Q: Which surface does this minibinder cover? The target is an NAD(P)-binding domain-containing protein from Burkholderiales.

Target sequence: MRVLLAGASGLVGRQALVQLLADPMVAEVRALVRRDLAPVEMLGPGHMAVSGLDKLRICKANFERLEAQADWFDVDWVFCALGTTIRQAGSQAAFRQVDFDYPLQIAQLAKAQGACRFMLVSALGASARSKVFYSRTKGELEEAIKAMGFEHVSVARPSFLAGDRTEHRTGERIALKLGFLMPARYKPVRDAQVAAGLLASARAGKPGWHVLDNIALRRMR

Starting binder: MSDEEAAREIERLMAEAKDEEEEDAYFNVYLARFHEPVRPPFLFDEDDDDPLIVRIKRLLERLQRR

Backbone model:
């Protein structure tokens, strides 16, 4: 089985890469990237001993001209963990380009080449009808992917990621100090749990549209 | 507004939200304040007169004072 992975350098994407390389059913992982990356830059120095590294192909593409690279999209599965923060993007238009335009093009090109299963990292509150730009952009992508007719779509809607321990501790310290009880729906989730949830759903391969909400994701090991 | 005051305000608004969409919108304000600070124009369309968006704009302005 061949897998296209977009967003391999991000928090969830790194975990998805590690788990895909270790999967005996996976013969090849095509990491779609915008700049040259060494495997150590994607996996981090502590993960250079990962199993299956010979399955990894790093595919540098001009994301403004993805159709020029159509042969890379001849895959069975797509794992899309593309995303930027609004802060890093600097504008709504730049955010939408990364979080809507590129994922949609990737989905279209892969579908045209016969990809059957699409796994998407979305977000809690994603809705095309949301009045919040971030949530609306995520929901619009979900609706567009849903309409494309992949055999299987899994969508993860995590709350916020428990990144490094410092970031997680800061948010938790404020909530605990003030007696703020964060409902389970909103509690942080680990990057590895998001990746594991999507991959478990993809391996099960049930036809149709499948949403993994934050509560379900937090139950993953 | 202090971190303590901002967190209490947001918690109260989430608890009093009329539905899940409104609660999620206030949770996005929490994320913007404590995890990924953003300017108000990046959260919603600048011209949106929806009552929820107006309340969020006012909230973000109060949270950013100081």
């Amino acid at each position: 089985m061949r897998v296209l992975l977009a967003g391999a350098s991000g928090l969830v994407g790194r975990q998805a890469l590690v788990q895909l390389l270790a999967d005996p059913m996976v013969a090849e992982v095509r990491a779609l990237v915008r700049r040259d990356l060494a495997p150590v830059e994607m996996l981090g120095p502590g993960h250079m001993a990962v199993s299956g590294l010979d399955k990894l192909r790093i595919c540098k593409a001009n994301f403004e001209r993805l159709e020029a690279q159509a042969d890379w999209f001849d895959v069975d599965w797509v794992f899309c963990a593309l995303g930027t923060t609004i802060r890093q993007a600097g504008s709504q238009a730049a955010f939408r380009q990364v979080d809507f335009d590129y994922p949609l093009q990737i989905a279209q090109l892969a579908k045209a080449q016969g990809a059957c299963r699409f796994m998407l990292v979305s977000a809690l509150g994603a809705s095309a009808r949301s009045k919040v730009f971030y949530s609306r952009t995520k929901g619009e992508l979900e609706e567009a992917i849903k309409a494309m007719g992949f055999e299987h779509v899994s969508v993860a809607r995590p709350s916020f990621l428990a990144g490094d321990r410092t970031e997680h501790r800061t948010g938790e310290r404020i909530a605990l100090k003030l007696g703020f009880l964060m409902p389970a729906r909103y509690k942080p989730v680990r990057d590895a749990q998001v990746a594991a949830g999507l991959l478990a759903s993809a391996r099960a391969g049930k036809p149709g549209w499948h949403v993994l909400d934050n509560i379900a994701l937090r139950r993953m090991r | 507004m202090s971190d303590e005051e901002a967190a209490r305000e947001i918690e109260r608004l989430m608890a009093e939200a009329k539905d899940e969409e409104e609660e999620d919108a206030y949770f996005n304000v929490y994320l913007a304040r404590f995890h990924e600070p953003v300017r108000p124009p990046f959260l919603f369309d600048e011209d949106d007169d929806d009552p929820l968006i107006v309340r969020i704009k006012r909230l973000l302005e109060r949270l950013q004072r100081r």

A: It covers a patch of helices and loops, with hydrophobic target residues such as Phe160, Ile174 and Tyr186 alongside the basic Lys131, Arg136 and Arg185. The binder meets it with its first two helices, a long loop and a little of helix 3. Every structure and binding effect here is computed, not measured.

Q: With the starting binder as the template, what does F27M+E36Q+D50E do? Phe27, in helix 2, packs against target Phe160 and Tyr186. In the loop, Glu36 grazes target Thr85 and Arg87, and Asp50 forms a salt bridge with target Lys131.

A: The mutant is computed to be unfavorable. It has no reliable placement on the target, so its contacts cannot show which substitution matters.

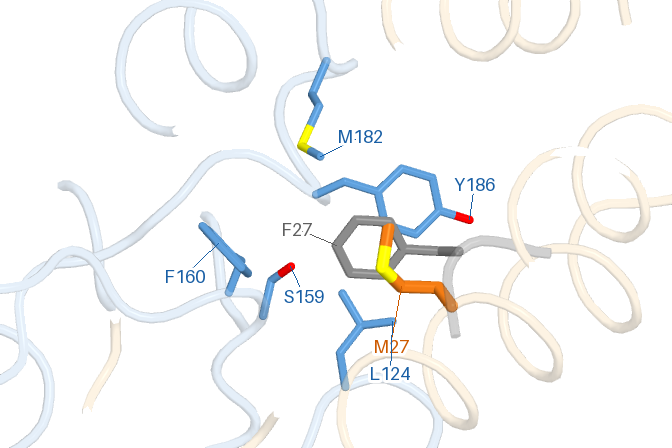
F27M near target Phe160, Met182 and Tyr186, with the old side chain gray, the new one orange and target residues blue. Dashes in these pictures mark polar contacts in a single prediction; the text follows the consensus of the predictions, so the two can differ.

Q: What about F27N alone, at that contact with target Phe160 and Tyr186?

A: Predicted affinity is much lower, and the binding position becomes uncertain. A small polar amide is probably a poor substitute for a ring between aromatic neighbors.

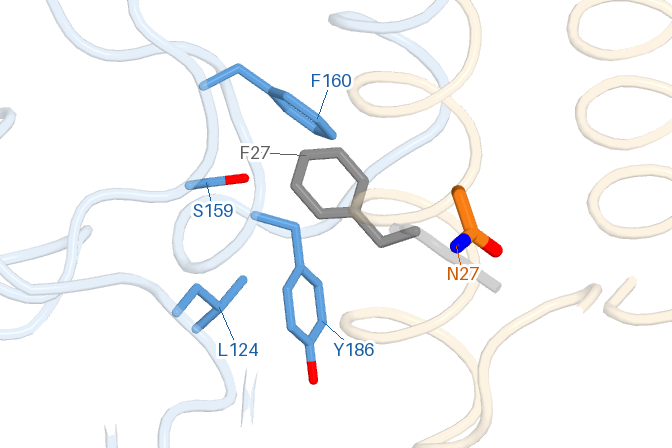
F27N with target Leu124, Ser159, Phe160 and Tyr186.

Q: F27I+D45P changes the same ring, along with loop residue Asp45, which pairs with target Arg136. How does it fare?

A: It comes out far behind in the prediction, without a dependable pose. Isoleucine lacks the flat aromatic face, while proline removes a charge and restricts the backbone. Either could contribute.

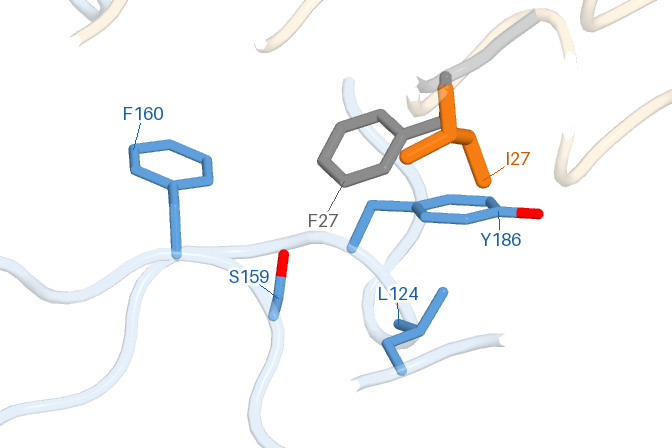
F27I laid onto the template's pose, beside target Phe160 and Tyr186.

Q: And E23F+F27L+L43K? Glu23, in helix 2, hydrogen-bonds to target Tyr186, which Phe27 also touches. Loop residue Leu43 makes a backbone-to-backbone hydrogen bond with target Phe133.

A: That is a large predicted loss, with no trustworthy pose. Phenylalanine cannot make Glu23's hydrogen bond, and leucine offers less surface than Phe27, but the effects cannot be separated.

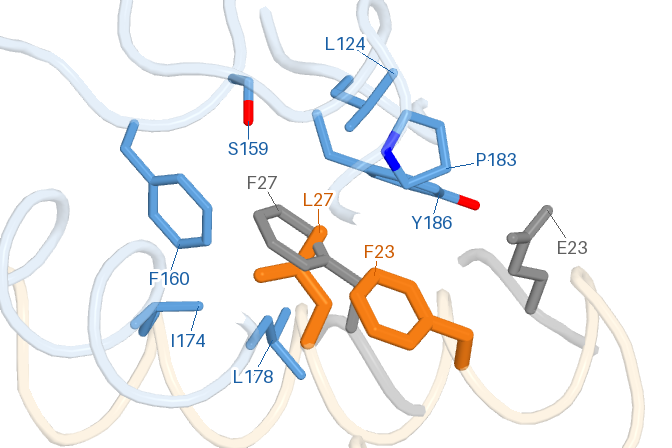
F27L and E23F near target Phe160, Pro183 and Tyr186.

Q: What if F27M alone replaces the ring against target Phe160 and Tyr186?

A: Predicted affinity is lower, and the pose is unresolved. This substitution is therefore enough for a loss, though a milder one than asparagine causes. Methionine plausibly keeps some hydrophobic character without matching the ring's shape.

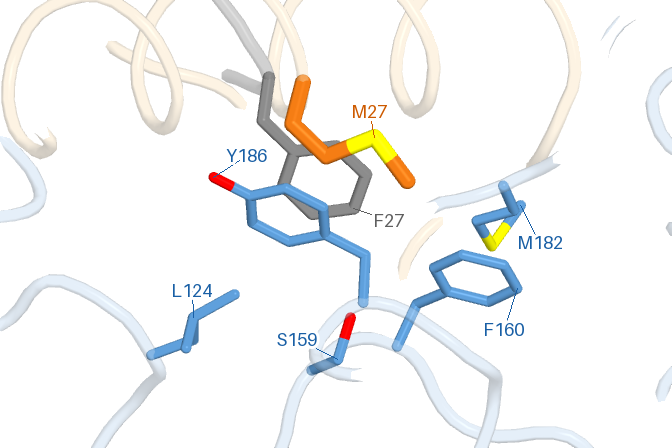
F27M with target Leu124, Phe160, Met182 and Tyr186.

Q: How about E4L+E20R+F27I? Besides Phe27's aromatic contacts, this involves Glu4, in helix 1, lying against target Leu178, and Glu20, in helix 2, paired with target Arg185.

A: The mutant comes out behind in the prediction and is not placed reliably. Arginine may repel Arg185, and the ring is gone again. The loss is smaller than with F27I+D45P, so the accompanying substitutions seem to matter too.

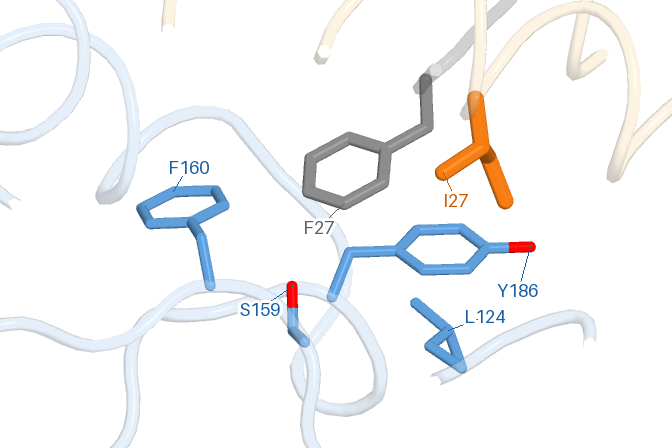
F27I beside target Leu124, Ser159, Phe160 and Tyr186.

Q: What does E36P do in the loop, where the glutamate only brushes target Thr85 and Arg87?

A: It is computed to be favorable and becomes the template. Pro36 has no steady target contact, but binder Pro40 now packs on target Tyr134. The benefit may be indirect, with proline stiffening the loop in a useful shape.

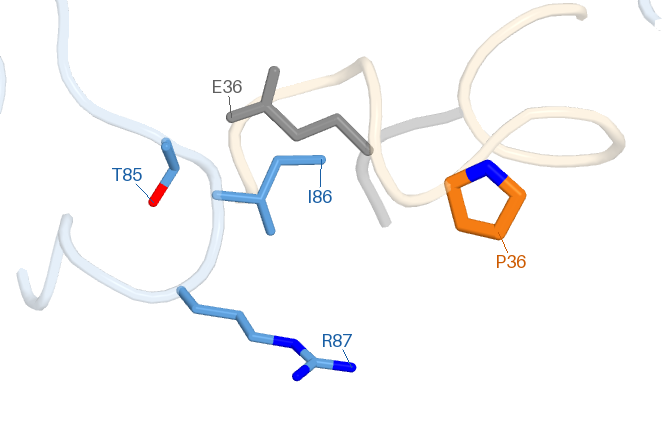
E36P near target Thr85, Ile86 and Arg87.

Q: On that template, what about A7L+P37N+D45W? Ala7, in helix 1, sits against target Leu178 and Phe180. Pro37 skims target Ile86, and Asp45 pairs with target Arg136.

A: Predicted affinity is much lower. The binder shifts, leaving Leu7 just brushing target Leu181, and neither Asn37 nor Trp45 holds a steady contact. Binder Met14 and Glu23 lose target Tyr186. Crowding at position 7 and the missing salt bridge are both possible causes.

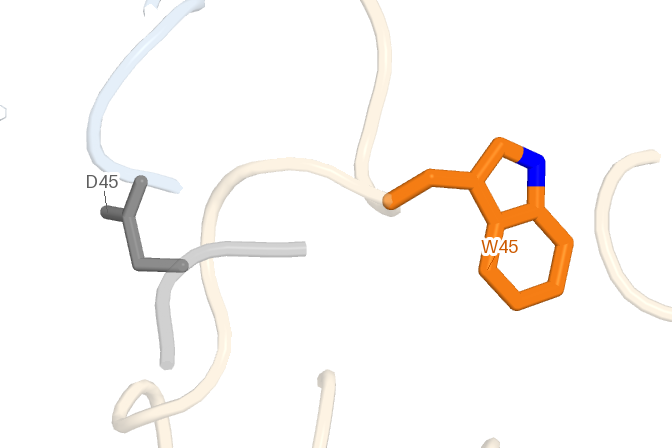
D45W, with the old binder laid onto the new pose and no target residue close enough to draw.

Q: D24N+F27D alters helix 2. Asp24 pairs with target Arg185 and hydrogen-bonds to Tyr186, while Phe27 here touches target Phe160, Met182 and Tyr186. What happens?

A: The result is a large predicted loss with no settled pose. The mutant neutralizes a salt-bridge partner and introduces a charge at a hydrophobic site, and both are likely to be costly.

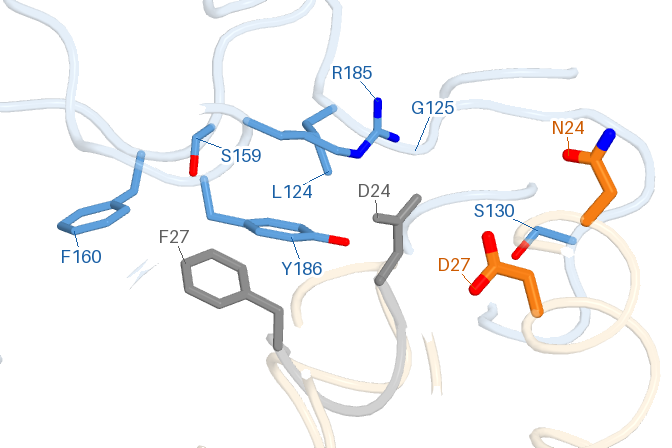
D24N and F27D laid onto the template's pose, near target Phe160, Arg185 and Tyr186.

Q: And H35F, just after helix 2, where the histidine rests on target Phe160, Gly171 and Ile174?

A: Predicted affinity is essentially unchanged, and the template keeps histidine. Phe35 touches Phe160 and Gly171 but not Ile174. Either ring seems adequate, with no evident reward for extra hydrophobicity.

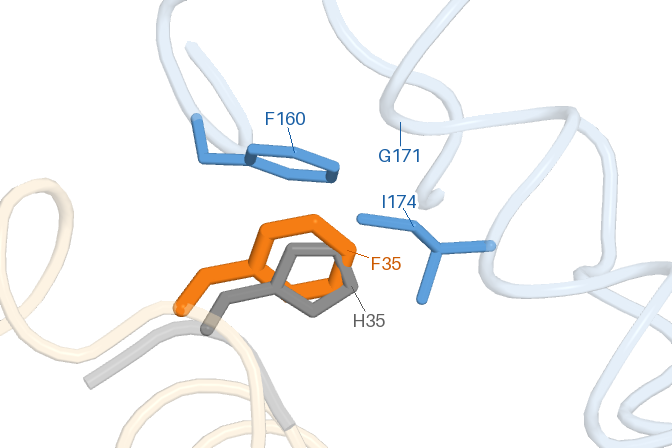
H35F with target Phe160, Gly171 and Ile174.

Q: What comes of D3N+L31F+F44N? Asp3, in helix 1, grazes target Leu178. Leu31, in helix 2, packs against target Phe160, and loop residue Phe44 against target Val132.

A: It is computed to be strongly unfavorable, and its placement is uncertain. Phe31 might crowd Phe160, and Asn44 gives up a hydrophobic side chain, but neither explanation is tested alone.

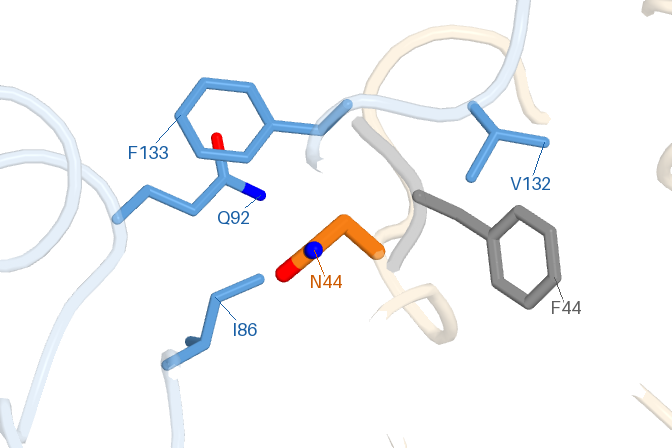
F44N near target Ile86, Gln92, Val132 and Phe133.

Q: P37D+D48E changes loop residues that lightly touch the target, Pro37 at Ile86 and Asp48 at Lys131. How does that compare?

A: It comes out ahead in the prediction, and both substitutions join the template. Asp37 forms a salt bridge with target Arg87, while Glu48 still only grazes Lys131. Binder Glu4 gains packing on target Leu178, and Phe42 on target Phe95. The new charge pair is a plausible reason, although the substitutions are not separated.

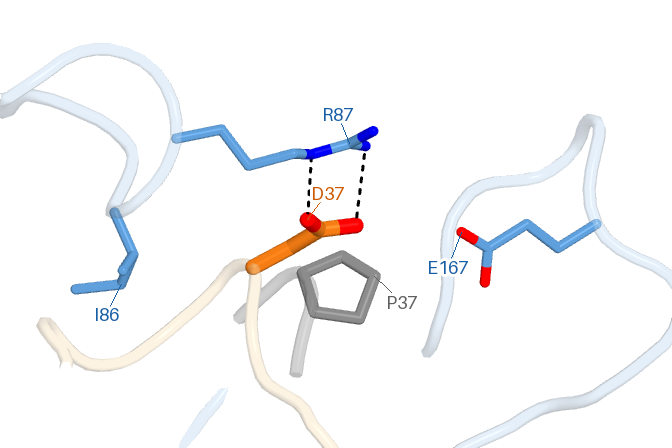
P37D with target Ile86, Arg87 and Glu167.

Q: What about F27W+P36M? Phe27 contacts target Phe160, Met182 and Tyr186, and Pro36 now skims target Ile86.

A: Predicted affinity is far lower. Trp27 keeps those same neighbors, and Met36 reaches target Phe160 and Gly171. However, binder Tyr30 loses target Met182, and hydrogen bonds disappear from Glu11 to target Leu181 and from Arg39 to target Tyr134. The larger ring may disturb nearby packing, or the loop may miss its proline.

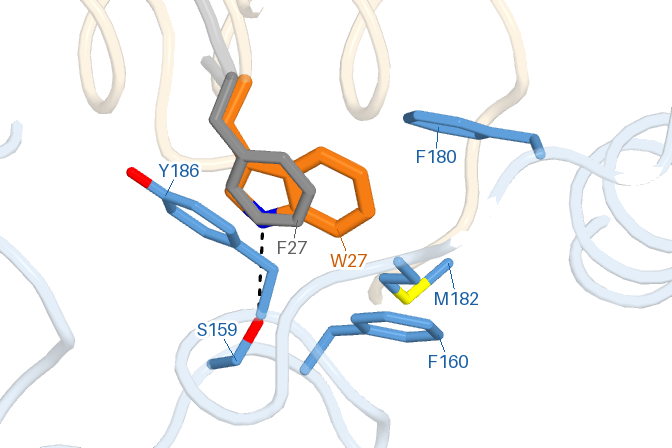
F27W among target Phe160, Phe180, Met182 and Tyr186.

Q: How does A7L+E23A+D45E do? Ala7 lies against target Leu178 and Phe180, Glu23 hydrogen-bonds to target Tyr186, and Asp45 pairs with target Arg136.

A: It comes out about level in the prediction, so the template stays. Leu7 packs on target Ile174 and Leu178, Ala23 hardly reaches Tyr186, and Glu45 lies against target Gln92. Binder Glu21 gains a hydrogen bond to target Lys131's backbone, while Arg39 loses its bond to Tyr134. Gains and losses may cancel.

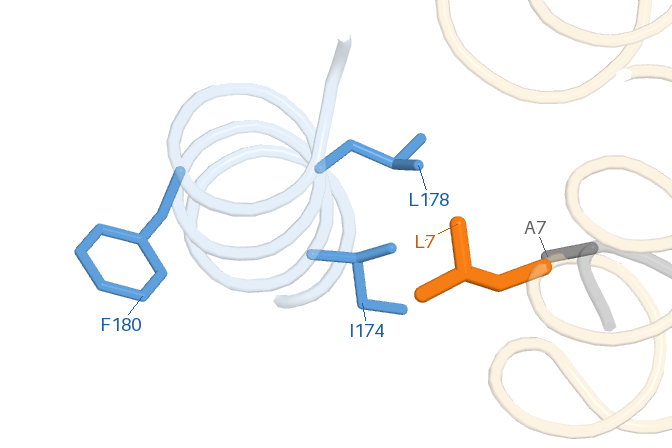
A7L with target Ile174, Leu178 and Phe180.

Q: And A7L by itself, at that contact with target Leu178 and Phe180?

A: Alone it gives a large predicted loss. The binder shifts, Leu7 only brushes target Leu181, and binder Glu4 and Glu11 lose their hold on target Leu178, Phe180 and Leu181. This resembles the shift with A7L+P37N+D45W. Leucine seems hard to fit here unless other changes let the interface adjust, as they may in A7L+E23A+D45E.

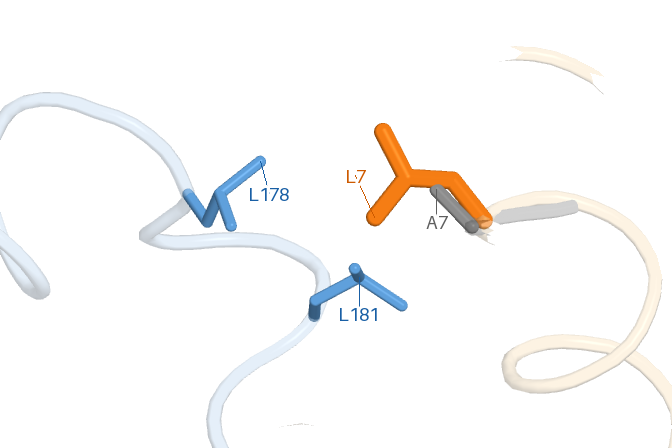
A7L near target Leu178 and Leu181, with the old binder laid onto the new pose.

Q: What does E11L+M14L+D50E do? In helix 1, Glu11 touches target Phe180 and Leu181, hydrogen-bonding to the latter's backbone, and Met14 touches target Phe180, Pro183 and Tyr186. Asp50 rests on target Lys131.

A: It is a predicted gain, and all three are carried forward. Leu11 packs on Leu181 and Met182, Leu14 on Pro183 and Tyr186, and Glu50 stays on Lys131. Binder Glu4 trades target Leu178 for a salt bridge with Lys177, and Ala7 meets target Ile174, while Glu20 and Asp24 lose their salt bridges to target Arg185. The leucines probably suit this hydrophobic stretch, but no substitution can be credited individually.

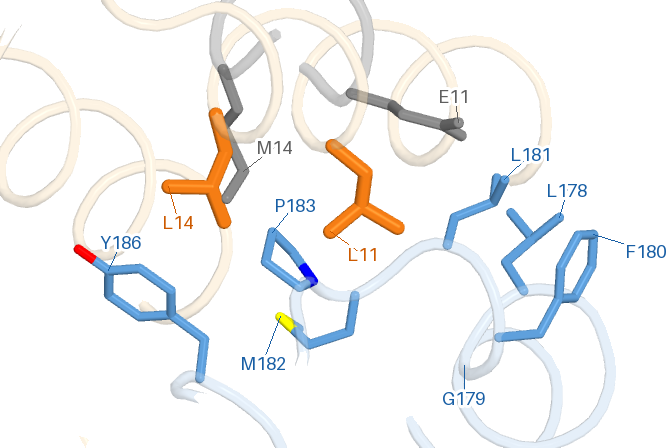
E11L and M14L along target Phe180, Leu181, Met182, Pro183 and Tyr186.

Q: What about E23A+Y30F in helix 2? Glu23 now pairs with target Arg185 as well as hydrogen-bonding to Tyr186, and Tyr30 packs against target Ile174 and Met182.

A: The mutant is computed to be very unfavorable. Ala23 makes only glancing contact with Tyr186, and Phe30 lies against target Ala175 and Met182. Binder Glu20 and Asp24 regain Arg185, but helix 1 loses contacts with target Thr170, Ile174 and Lys177. Since E23A also appears in a neutral mutant, the cause may be Y30F or a greater reliance on Glu23 in this template.

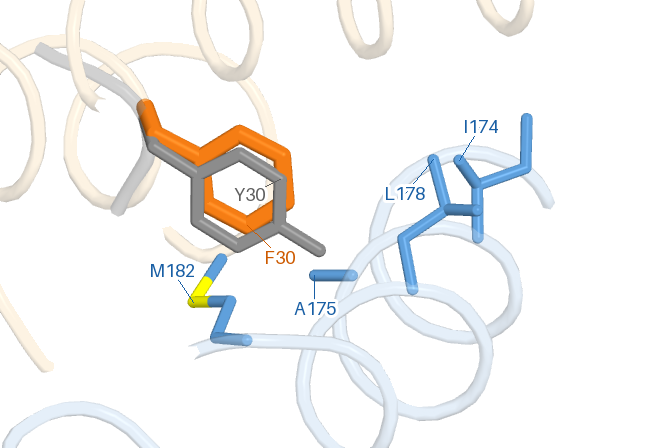
Y30F with target Ile174, Ala175, Leu178 and Met182.

Q: Which design is best overall?

A: It is the template carrying E11L+M14L+E36P+P37D+D48E+D50E. Its predicted affinity is much higher than the starting binder's, and its interface is modelled with confidence.

Final sequence: MSDEEAAREILRLLAEAKDEEEEDAYFNVYLARFHPDVRPPFLFDEDEDEPLIVRIKRLLERLQRR

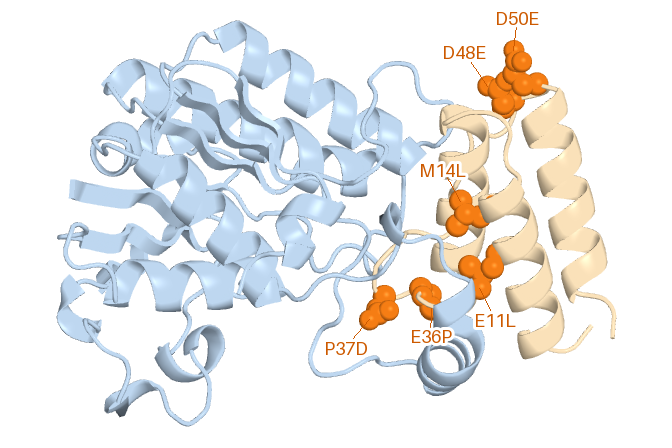
The final complex, with the target pale blue, the binder pale orange and side chains that differ from the start as orange spheres.

Q: So what does this target want from a binder?

A: The predictions favor phenylalanine at binder position 27, against target Phe160 and Tyr186, as every mutant replacing it falls behind. Around it they favor hydrophobic packing, with Leu11 and Leu14 along target Leu181 to Tyr186, Tyr30 and Phe34 on Ile174, and Leu31 on Phe160. Position 7 is safest small, and position 35 accepts histidine or phenylalanine.

In the loop, they favor proline at 36. The best design also has Phe42 against target Phe95 and Phe133, Leu43's backbone bonded to Phe133, and Phe44 on Val132. Acidic side chains meet the target's basic ones: Glu4 with Lys177, Glu23 with Arg185, Asp45 with Arg136 and Glu50 beside Lys131. Asp37 arrives with a gain, though its bridge to Arg87 is not among the final contacts. Apart from positions 7, 27, 35 and 36, these preferences rest on modelled contacts and combined substitutions.

The predictions argue against replacing Phe27, especially with a polar residue, against putting leucine at 7 on its own, and against removing Glu23's carboxylate and Tyr30's hydroxyl together.